Editing an antibody Fv against a CopG family transcriptional regulator

The target is a CopG family transcriptional regulator from Eggerthellaceae, possibly one domain of it.

Target sequence: MIEPEHGSYVADHENLLSRDDTPRKINISMPEWMIDELDAAARHLAVPRQAVINMWIADRLKSESNARA

Starting Fv, with each chain numbered sequentially: VH: EVQLVQSGAEVKKPGASVKVSCKASGFTFTNDETHWVRQRPGQGLEWIGWIATSDGETMFDPKFQGKARITVDASISTAYLELSRLRSDDTAVYYCSRDSTEYWGQGTLVTVSS VL: AVVMTQTPLSLPVTLGQPASISCKSSQSLQYLGGFYILNWFQQRPGQSPKRLIYLTNILSSGVPDRFSGSGSGTDFTLKISRVEAEDLGVYYCWQTLRGPLTFGQGTKLEIK

Predicted complex (target, then binder):
């Protein structure tokens, strides 16, 4: 189960006020190899797995938005 | 309830070694890491190193390289810190922390004196 | 190694008033273009450290919202909006982006 923490996951801290960052719980199924890779990143950064997921997805959403512009 | 319980206080002479344990209860960690952190009397926190539970990968602050050894026995949910060639300035409280620093042990006082 | 410098090292406060602690890193803590891998810890007298904040501004579970974090690049701030007696102790910033992982020197929050 992926559960948001308190605070903001906006990829650019200078733009925090421009986005609604209210977390909502959702359930996601992932292959074990993806979970393992997320946990490896979380270990190296000393952050929860959920933080890695949110950072990577936020970064990818930004690059997808830029590509469409 | 998850708890990290560290081994008891140690008194050692200079030149000796010590091994501190950190046992998790209430949950089995498989993909986390264990950090070891030192706090000398009246001073701040110093990171020693960490170990990955799944594959035993380690990283150390260079000042502890060759001084500290970190191991994990996943079968009993226990991580260890071993310090060698102890000196009086190794006197400190040693903390373990697991699962991206979510959980902390109570600390283990190691006193090194003649 | 990334050097973390906290100011002030001692912060006398009056209960009910705000407090602010600064942490500067010798290198950028930027990850993925918009995140900064900077953590804040609290150590109450006689207790183990407790994580308050990670990723600059994410409160750990159970941390009251009178605590907040901000910053980017190399400059970071921990704020307490209204200091309570239970907030007394030492606060550390800690970067976990680049090994070796390094703490600031600590800021002792004490009654004026």
């Amino acid at each position: 189960m992926i559960e948001p923490e308190h605070g903001s996951y906006v990829a650019d801290h200078e733009n925090l006020l421009s986005r609604d960052d209210t977390p909502r719980k959702i359930n996601i199924s992932m292959p074990e190899w993806m979970i393992d890779e997320l946990d490896a990143a979380a270990r190296h950064l000393a952050v929860p797995r959920q933080a890695v997921i949110n950072m990577w997805i936020a970064d990818r959403l930004k690059s997808e938005s830029n590509a469409r512009a | 309830e998850v708890q990290l319980v560290q081994s008891g206080a140690e008194v050692k002479k200079p030149g000796a070694s010590v091994k501190v344990s950190c046992k998790a209860s209430g949950f089995t960690f498989t993909n986390d890491e264990t950090h070891w952190v030192r706090q000398r009397p009246g001073q701040g926190l110093e990171w020693i190193g960490w170990i990955a539970t799944s594959d035993g990968e380690t990283m150390f602050d260079p000042k502890f390289q060759g001084k500290a050894r970190i191991t994990v026995d996943a079968s009993i949910s226990t991580a260890y810190l071993e310090l060698s060639r102890l000196r009086s300035d190794d006197t400190a409280v040693y903390y373990c922390s697991r699962d991206s620093t979510e959980y902390w042990g109570q600390g283990t006082l190691v006193t090194v004196s003649s | 190694a990334v050097v973390m410098t906290q100011t002030p090292l001692s912060l006398p406060v009056t209960l009910g008033q705000p407090a602010s602690i600064s942490c500067k890193s010798s290198q950028s803590l930027q990850y993925l273009g918009g995140f900064y891998i900077l953590n804040w810890f609290q150590q109450r007298p006689g207790q183990s450290p407790k994580r308050l904040i990670y990723l600059t501004n994410i409160l750990s579970s159970g941390v009251p919202d009178r605590f907040s974090g901000s910053g980017s690049g190399t400059d970071f701030t921990l704020k307490i909006s209204r200091v309570e007696a239970e907030d007394l102790g030492v606060y550390y910033c800690w970067q976990t982006l680049r090994g070796p992982l390094t703490f600031g020197q600590g800021t002792k929050l004490e009654i004026k």

All structures and effects here come from computational prediction, not measurement, and real binding may differ.

Q: How is the predicted favourability of binding affected by heavy-chain N31S + E33A?

A: It goes up. In CDR-H1, Asn31 hydrogen-bonds to target Asp36, Asp39 and Arg43, whereas Ser31 only grazes the last two. Ala33 packs on target Arg43 as Glu33 does. The pose shifts, and these contacts do not explain the gain. This becomes the working design, the basis for further edits and comparisons; edits that do worse are dropped.

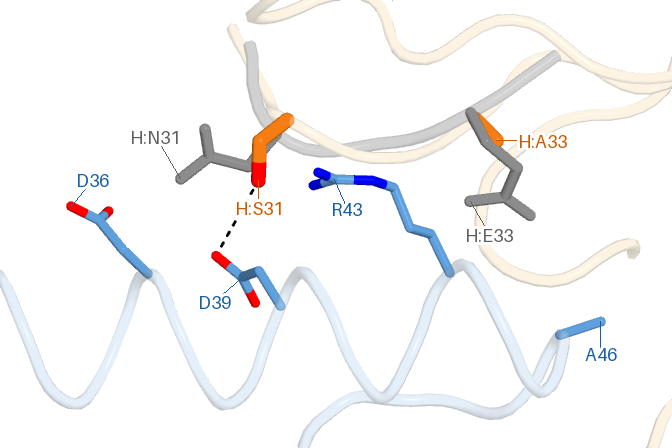
Heavy-chain N31S + E33A near target Asp36, Asp39 and Arg43, with old side chains gray, new ones orange and target residues blue. The close-ups each come from a single predicted structure, whose polar contacts are dashed; the text goes by what most predictions agree on, which may be fewer bonds.

Q: How does light-chain F35Q + L97S alter predicted recognition of the target?

A: Recognition worsens. Phe35 in CDR-L1 packs against target Met55 and Ala58, while Gln35 reaches only Met55. Position 97 skims target Leu45 either way. A polar amide probably covers this nonpolar patch less well than a ring.

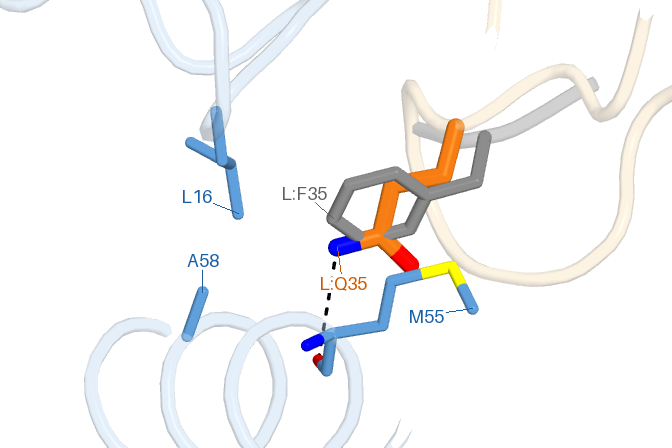
Light-chain F35Q beside target Met55 and Ala58.

Q: Is the Fv expected to bind worse than the working design after heavy-chain S31T + light-chain Y31F?

A: Yes, it is predicted to bind worse. Heavy-chain Thr31, like serine, makes only glancing contact. Light-chain Phe31 keeps the tyrosine's packing on target Leu45 and Met55 but, lacking a hydroxyl, loses the hydrogen bond to target Trp56. That bond is the likelier cost.

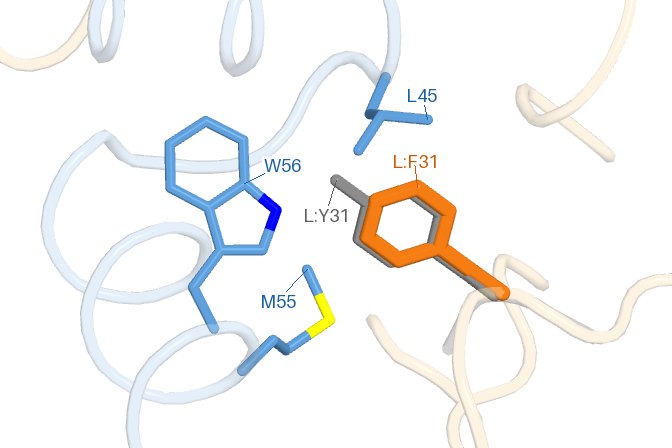
Light-chain Y31F overlaid near target Leu45, Met55 and Trp56.

Q: Might heavy-chain S100N + light-chain I37R make this a weaker binder?

A: Yes, far weaker in the prediction, with no reliable placement on the target. In the working design, Ser100 of CDR-H3 hydrogen-bonds to the backbone of target Val47 and packs on Val47 and Pro48, while Ile37 rests on target Met55. Burying an arginine against methionine could be costly, though the asparagine may contribute.

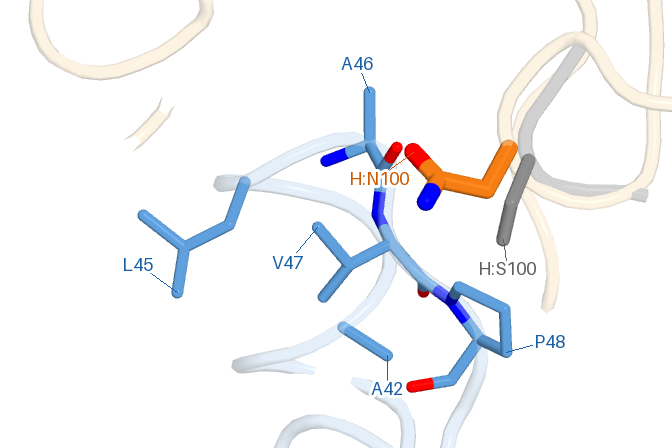
Heavy-chain S100N superimposed on the earlier pose, by target Val47 and Pro48.

Q: What does heavy-chain D55W + S100W do to the computed favourability of binding?

A: It goes down. Trp100 keeps the serine's contacts and adds packing on target Ala42 and Ala46. However, Trp55 in CDR-H2 makes no lasting contact, whereas Asp55 forms a salt bridge with target Arg43. The extra packing apparently cannot offset the lost charge pair and the altered pose.

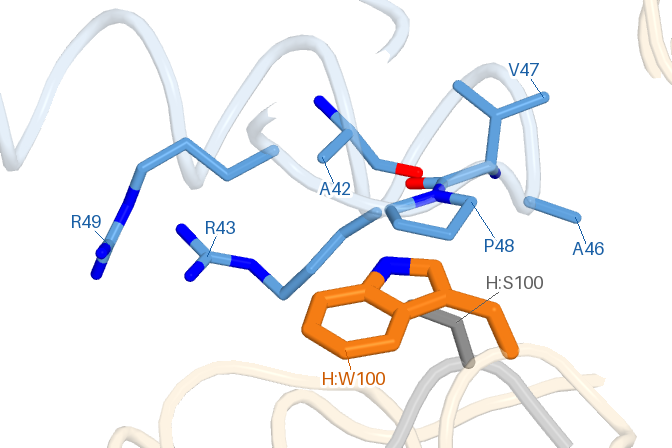
Heavy-chain S100W among target Ala42, Ala46, Val47 and Pro48.

Q: How does modelled recognition respond to heavy-chain D32P + light-chain F35S?

A: It worsens greatly. Pro32 packs on target Arg43, which Asp32 only brushes, but Ser35 gives up the phenylalanine's contact with target Ala58. As the pose moves, heavy-chain Glu57 loses its hydrogen bond to target His44, and light-chain Leu32 leaves target Met55 and Asp59. A stiffened loop or the missing ring could be responsible.

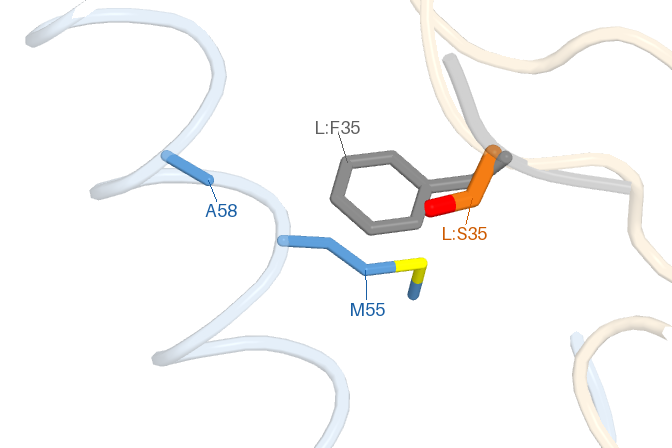
Light-chain F35S next to target Met55 and Ala58.

Q: Does heavy-chain H35Y + light-chain T96V give a worse predicted binder than the working design?

A: Yes, much worse, and no convincing complex emerges. Thr96 in CDR-L3 hydrogen-bonds to the backbone of target Leu45 and packs on Ala46. Valine has a similar shape but cannot make that bond. His35 lies just within reach of target Ala46, so a larger tyrosine may also crowd the site.

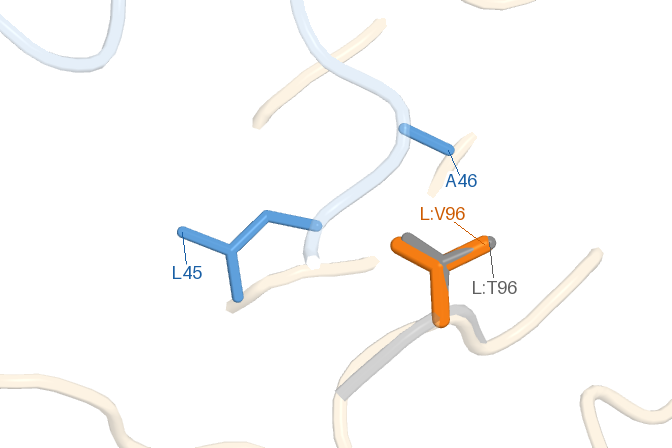
Light-chain T96V beside target Leu45 and Ala46.

Q: Could you tell me whether light-chain G33Y + W94Y weakens binding?

A: It is predicted to. Tyr33 gains packing on target His13 and Lys62, where glycine has no stable contact. In CDR-L3, though, Tyr94 loses the tryptophan's packing on target Ala46. That central contact may matter more, or the loop may need glycine's flexibility.

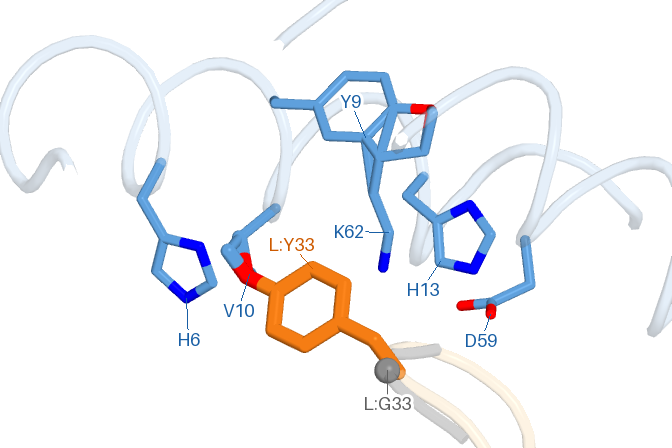
Light-chain G33Y overlaid near target His13 and Lys62.

Q: How is the expected favourability of binding affected by light-chain Y31R + F35H?

A: It drops sharply. Arg31 loses the hydrogen bond to target Trp56 and hardly meets Leu45 and Met55, while His35 keeps target Met55 but loses Ala58. Light-chain Ile37 and Leu55 also leave target Met55. More polar side chains seem to undo the hydrophobic cluster around this methionine.

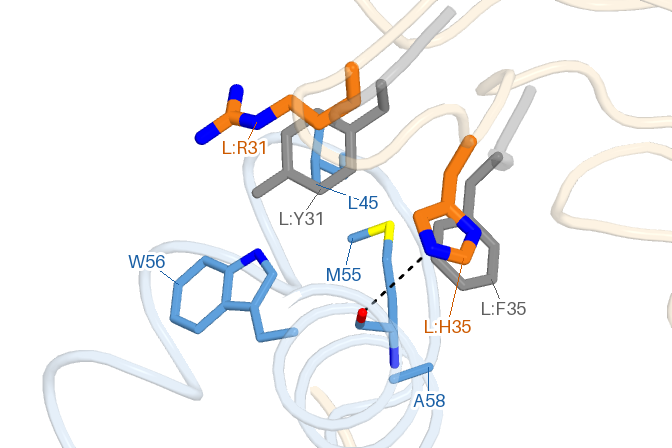
Light-chain Y31R + F35H around target Leu45, Met55, Trp56 and Ala58.

Q: How does light-chain Y31E + Y54F change predicted recognition?

A: Recognition becomes much worse. Glu31 retains only target Met55, losing Leu45 and Trp56. Framework Phe54 adds target Glu5 and Ala51 to the tyrosine's contact with Pro48. Alongside the phenylalanine and arginine results, this suggests that light-chain position 31 needs both ring and hydroxyl.

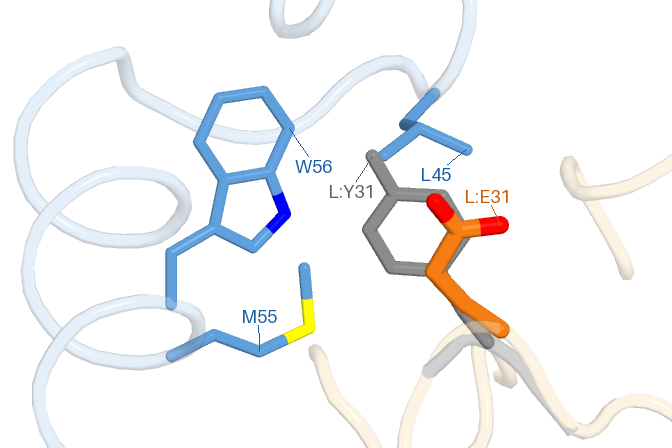
Light-chain Y31E overlaid by target Leu45, Met55 and Trp56.

Q: Is the Fv a worse binder than the working design after light-chain L32I + G33I?

A: Yes, it is expected to bind worse. Ile32 keeps the leucine's packing on target Met55 and Asp59 but misses Trp56, and Ile33 adds only a faint touch on target Lys62. Light-chain Trp94 also slips off target Ala46. Two side chains branched close to the backbone may reshape CDR-L1 unfavourably.

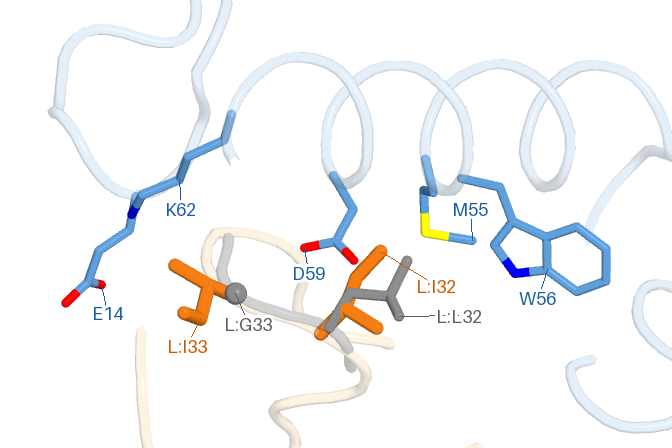
Light-chain L32I + G33I overlaid near target Met55, Trp56, Asp59 and Lys62.

Q: Would light-chain N39K + T96F make this a weaker binder?

A: Yes, a far weaker one by prediction, without a trustworthy pose. Asn39 and Thr96 both sit by target Ala46, the asparagine only marginally in contact. Phenylalanine cannot supply the threonine's hydrogen bond to target Leu45, and lysine probably brings an unpaired charge into a tight space.

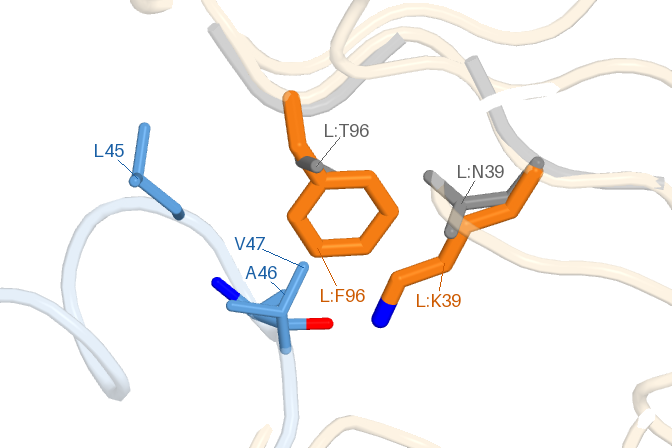
Light-chain N39K + T96F superimposed on the earlier pose, by target Leu45 and Ala46.

Q: What happens to the computed favourability of binding with heavy-chain S31H + A52L?

A: It falls steeply. His31 packs on target Asp39, which serine only skims, and Leu52 packs on target Arg43 as alanine does. The shifted pose gains some contacts but loses those of heavy-chain Glu57 with target His44 and light-chain Trp94 with target Ala46. The added bulk plausibly displaces the Fv.

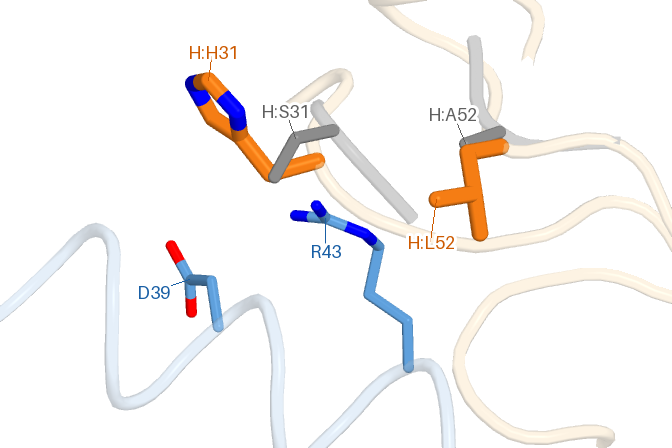
Heavy-chain S31H + A52L overlaid beside target Asp39 and Arg43.

Q: How does heavy-chain S31Q + A33E alter modelled recognition?

A: It worsens greatly. Gln31 trades slight contacts for hydrogen bonds to the backbone of target Val47 and Arg49, plus packing on Pro48. Glu33 packs on target Arg43 like alanine, and heavy-chain Asp32 gains a salt bridge there. These gains do not explain the result, although the changed pose suggests that small residues fit better at heavy-chain 31 and 33.

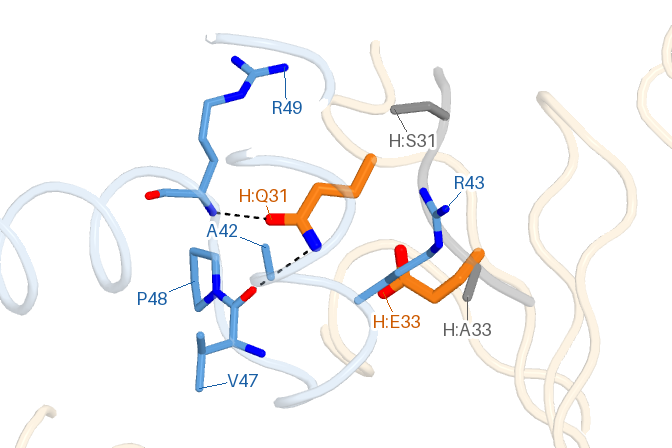
Heavy-chain S31Q + A33E overlaid near target Arg43, Val47, Pro48 and Arg49.

Q: With light-chain L55W + W94F, is predicted binding worse than in the working design?

A: Yes, far worse, and the Fv has no dependable placement. Leu55 in CDR-L2 packs on target Val47 and Met55, where tryptophan may be too large. Phenylalanine at 94 may also fall short of target Ala46, as tyrosine does.

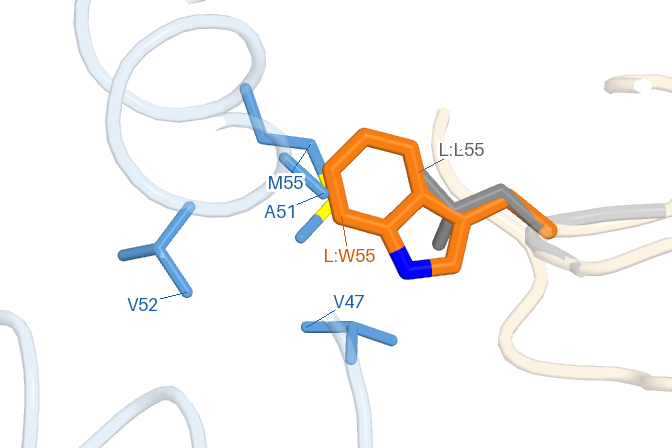
Light-chain L55W superimposed on the earlier pose, among target Val47, Ala51 and Met55.

Q: Might heavy-chain D55E + light-chain W94Y weaken binding?

A: Yes, the prediction is for a weaker binder. Glu55 preserves the salt bridge with target Arg43, while Tyr94 again loses target Ala46. The missing tryptophan is the likelier cause, though the longer acid may help move the pose.

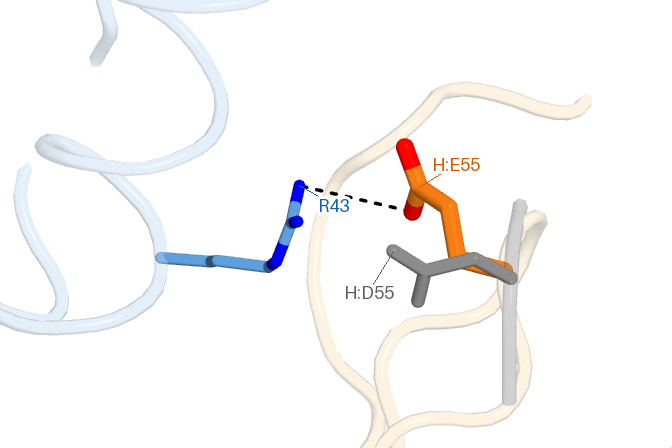
Heavy-chain D55E overlaid beside target Arg43.

Q: How is the predicted favourability of binding affected by heavy-chain D99G + S100A?

A: It goes up. Neither Asp99 nor Gly99 holds a contact with the target. Ala100 keeps the packing on target Val47 and Pro48 without the serine's hydrogen bond, and light-chain Leu55 and Ile58 regain target Tyr9. Shedding an unpartnered charge, or presenting a small nonpolar group, may let the Fv settle better. Both edits join the working design.

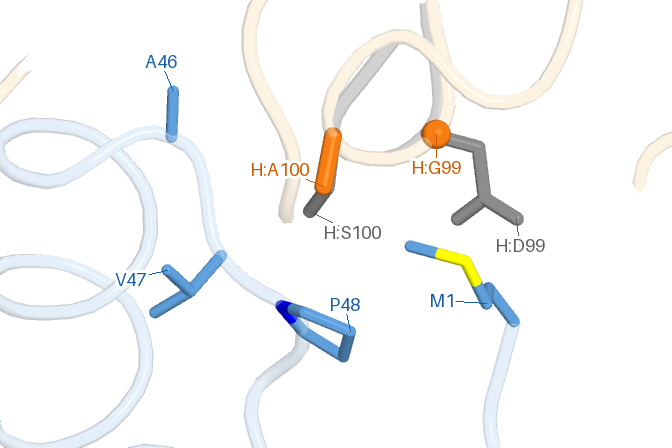
Heavy-chain D99G + S100A overlaid near target Val47 and Pro48.

Q: How does heavy-chain E102L + light-chain T96Y alter expected recognition?

A: It worsens greatly, leaving no credible pose. Glu102 has no persistent target contact, whereas Thr96 holds target Leu45 and Ala46. Tyrosine has a hydroxyl, but probably too far out to reproduce the threonine's hydrogen bond. An indirect effect of Leu102 remains possible.

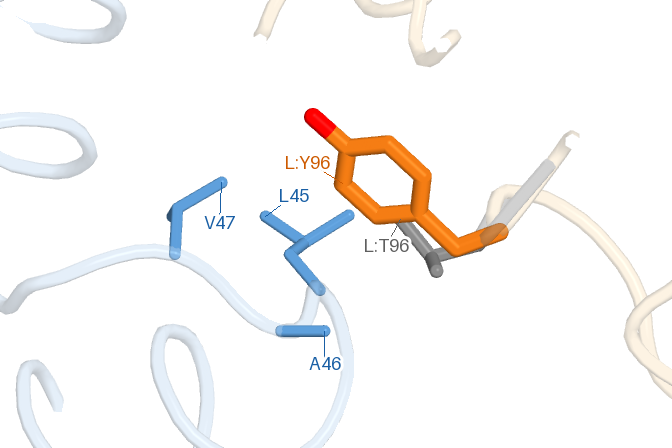
Light-chain T96Y beside target Leu45, Ala46 and Val47.

The best design overall carries heavy-chain N31S + E33A + D99G + S100A and the original light chain. It is predicted to bind far better than the starting Fv, with moderate confidence in the interface.

Final sequence: VH: EVQLVQSGAEVKKPGASVKVSCKASGFTFTSDATHWVRQRPGQGLEWIGWIATSDGETMFDPKFQGKARITVDASISTAYLELSRLRSDDTAVYYCSRGATEYWGQGTLVTVSS VL: AVVMTQTPLSLPVTLGQPASISCKSSQSLQYLGGFYILNWFQQRPGQSPKRLIYLTNILSSGVPDRFSGSGSGTDFTLKISRVEAEDLGVYYCWQTLRGPLTFGQGTKLEIK

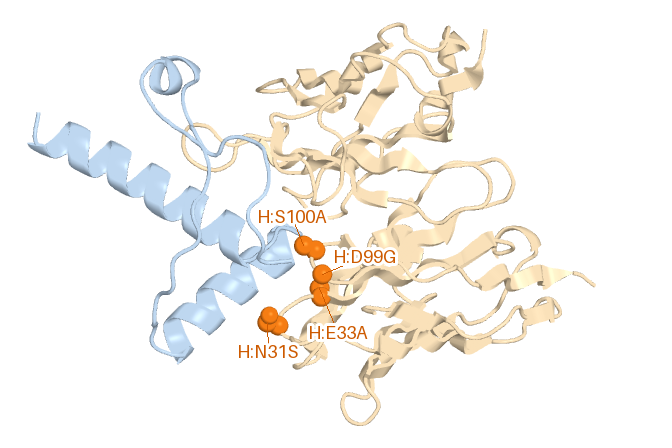
The final complex, with the target pale blue, the binder pale orange and side chains that differ from the start as orange spheres.

Because every edit has a partner, preferences at single positions are inferences. Around target Leu45, Met55 and Trp56, the predictions favor a hydrophobic light-chain cluster of Tyr31, Leu32, Phe35, Ile37 and Leu55, with the tyrosine's hydroxyl reaching Trp56. At target Ala46 they favor the large ring of light-chain Trp94 and the short, hydrogen-bonding Thr96.

Target Arg43 and His44 appear to want acidic partners at heavy-chain 55 and 57, with small side chains nearby at 31, 33 and 52. Near target Val47 and Pro48, heavy-chain Gly99 and Ala100 fare best. The predictions argue against putting charge into the Met55 cluster, shrinking its aromatic rings, replacing light-chain Thr96, or adding bulk merely to gain contacts.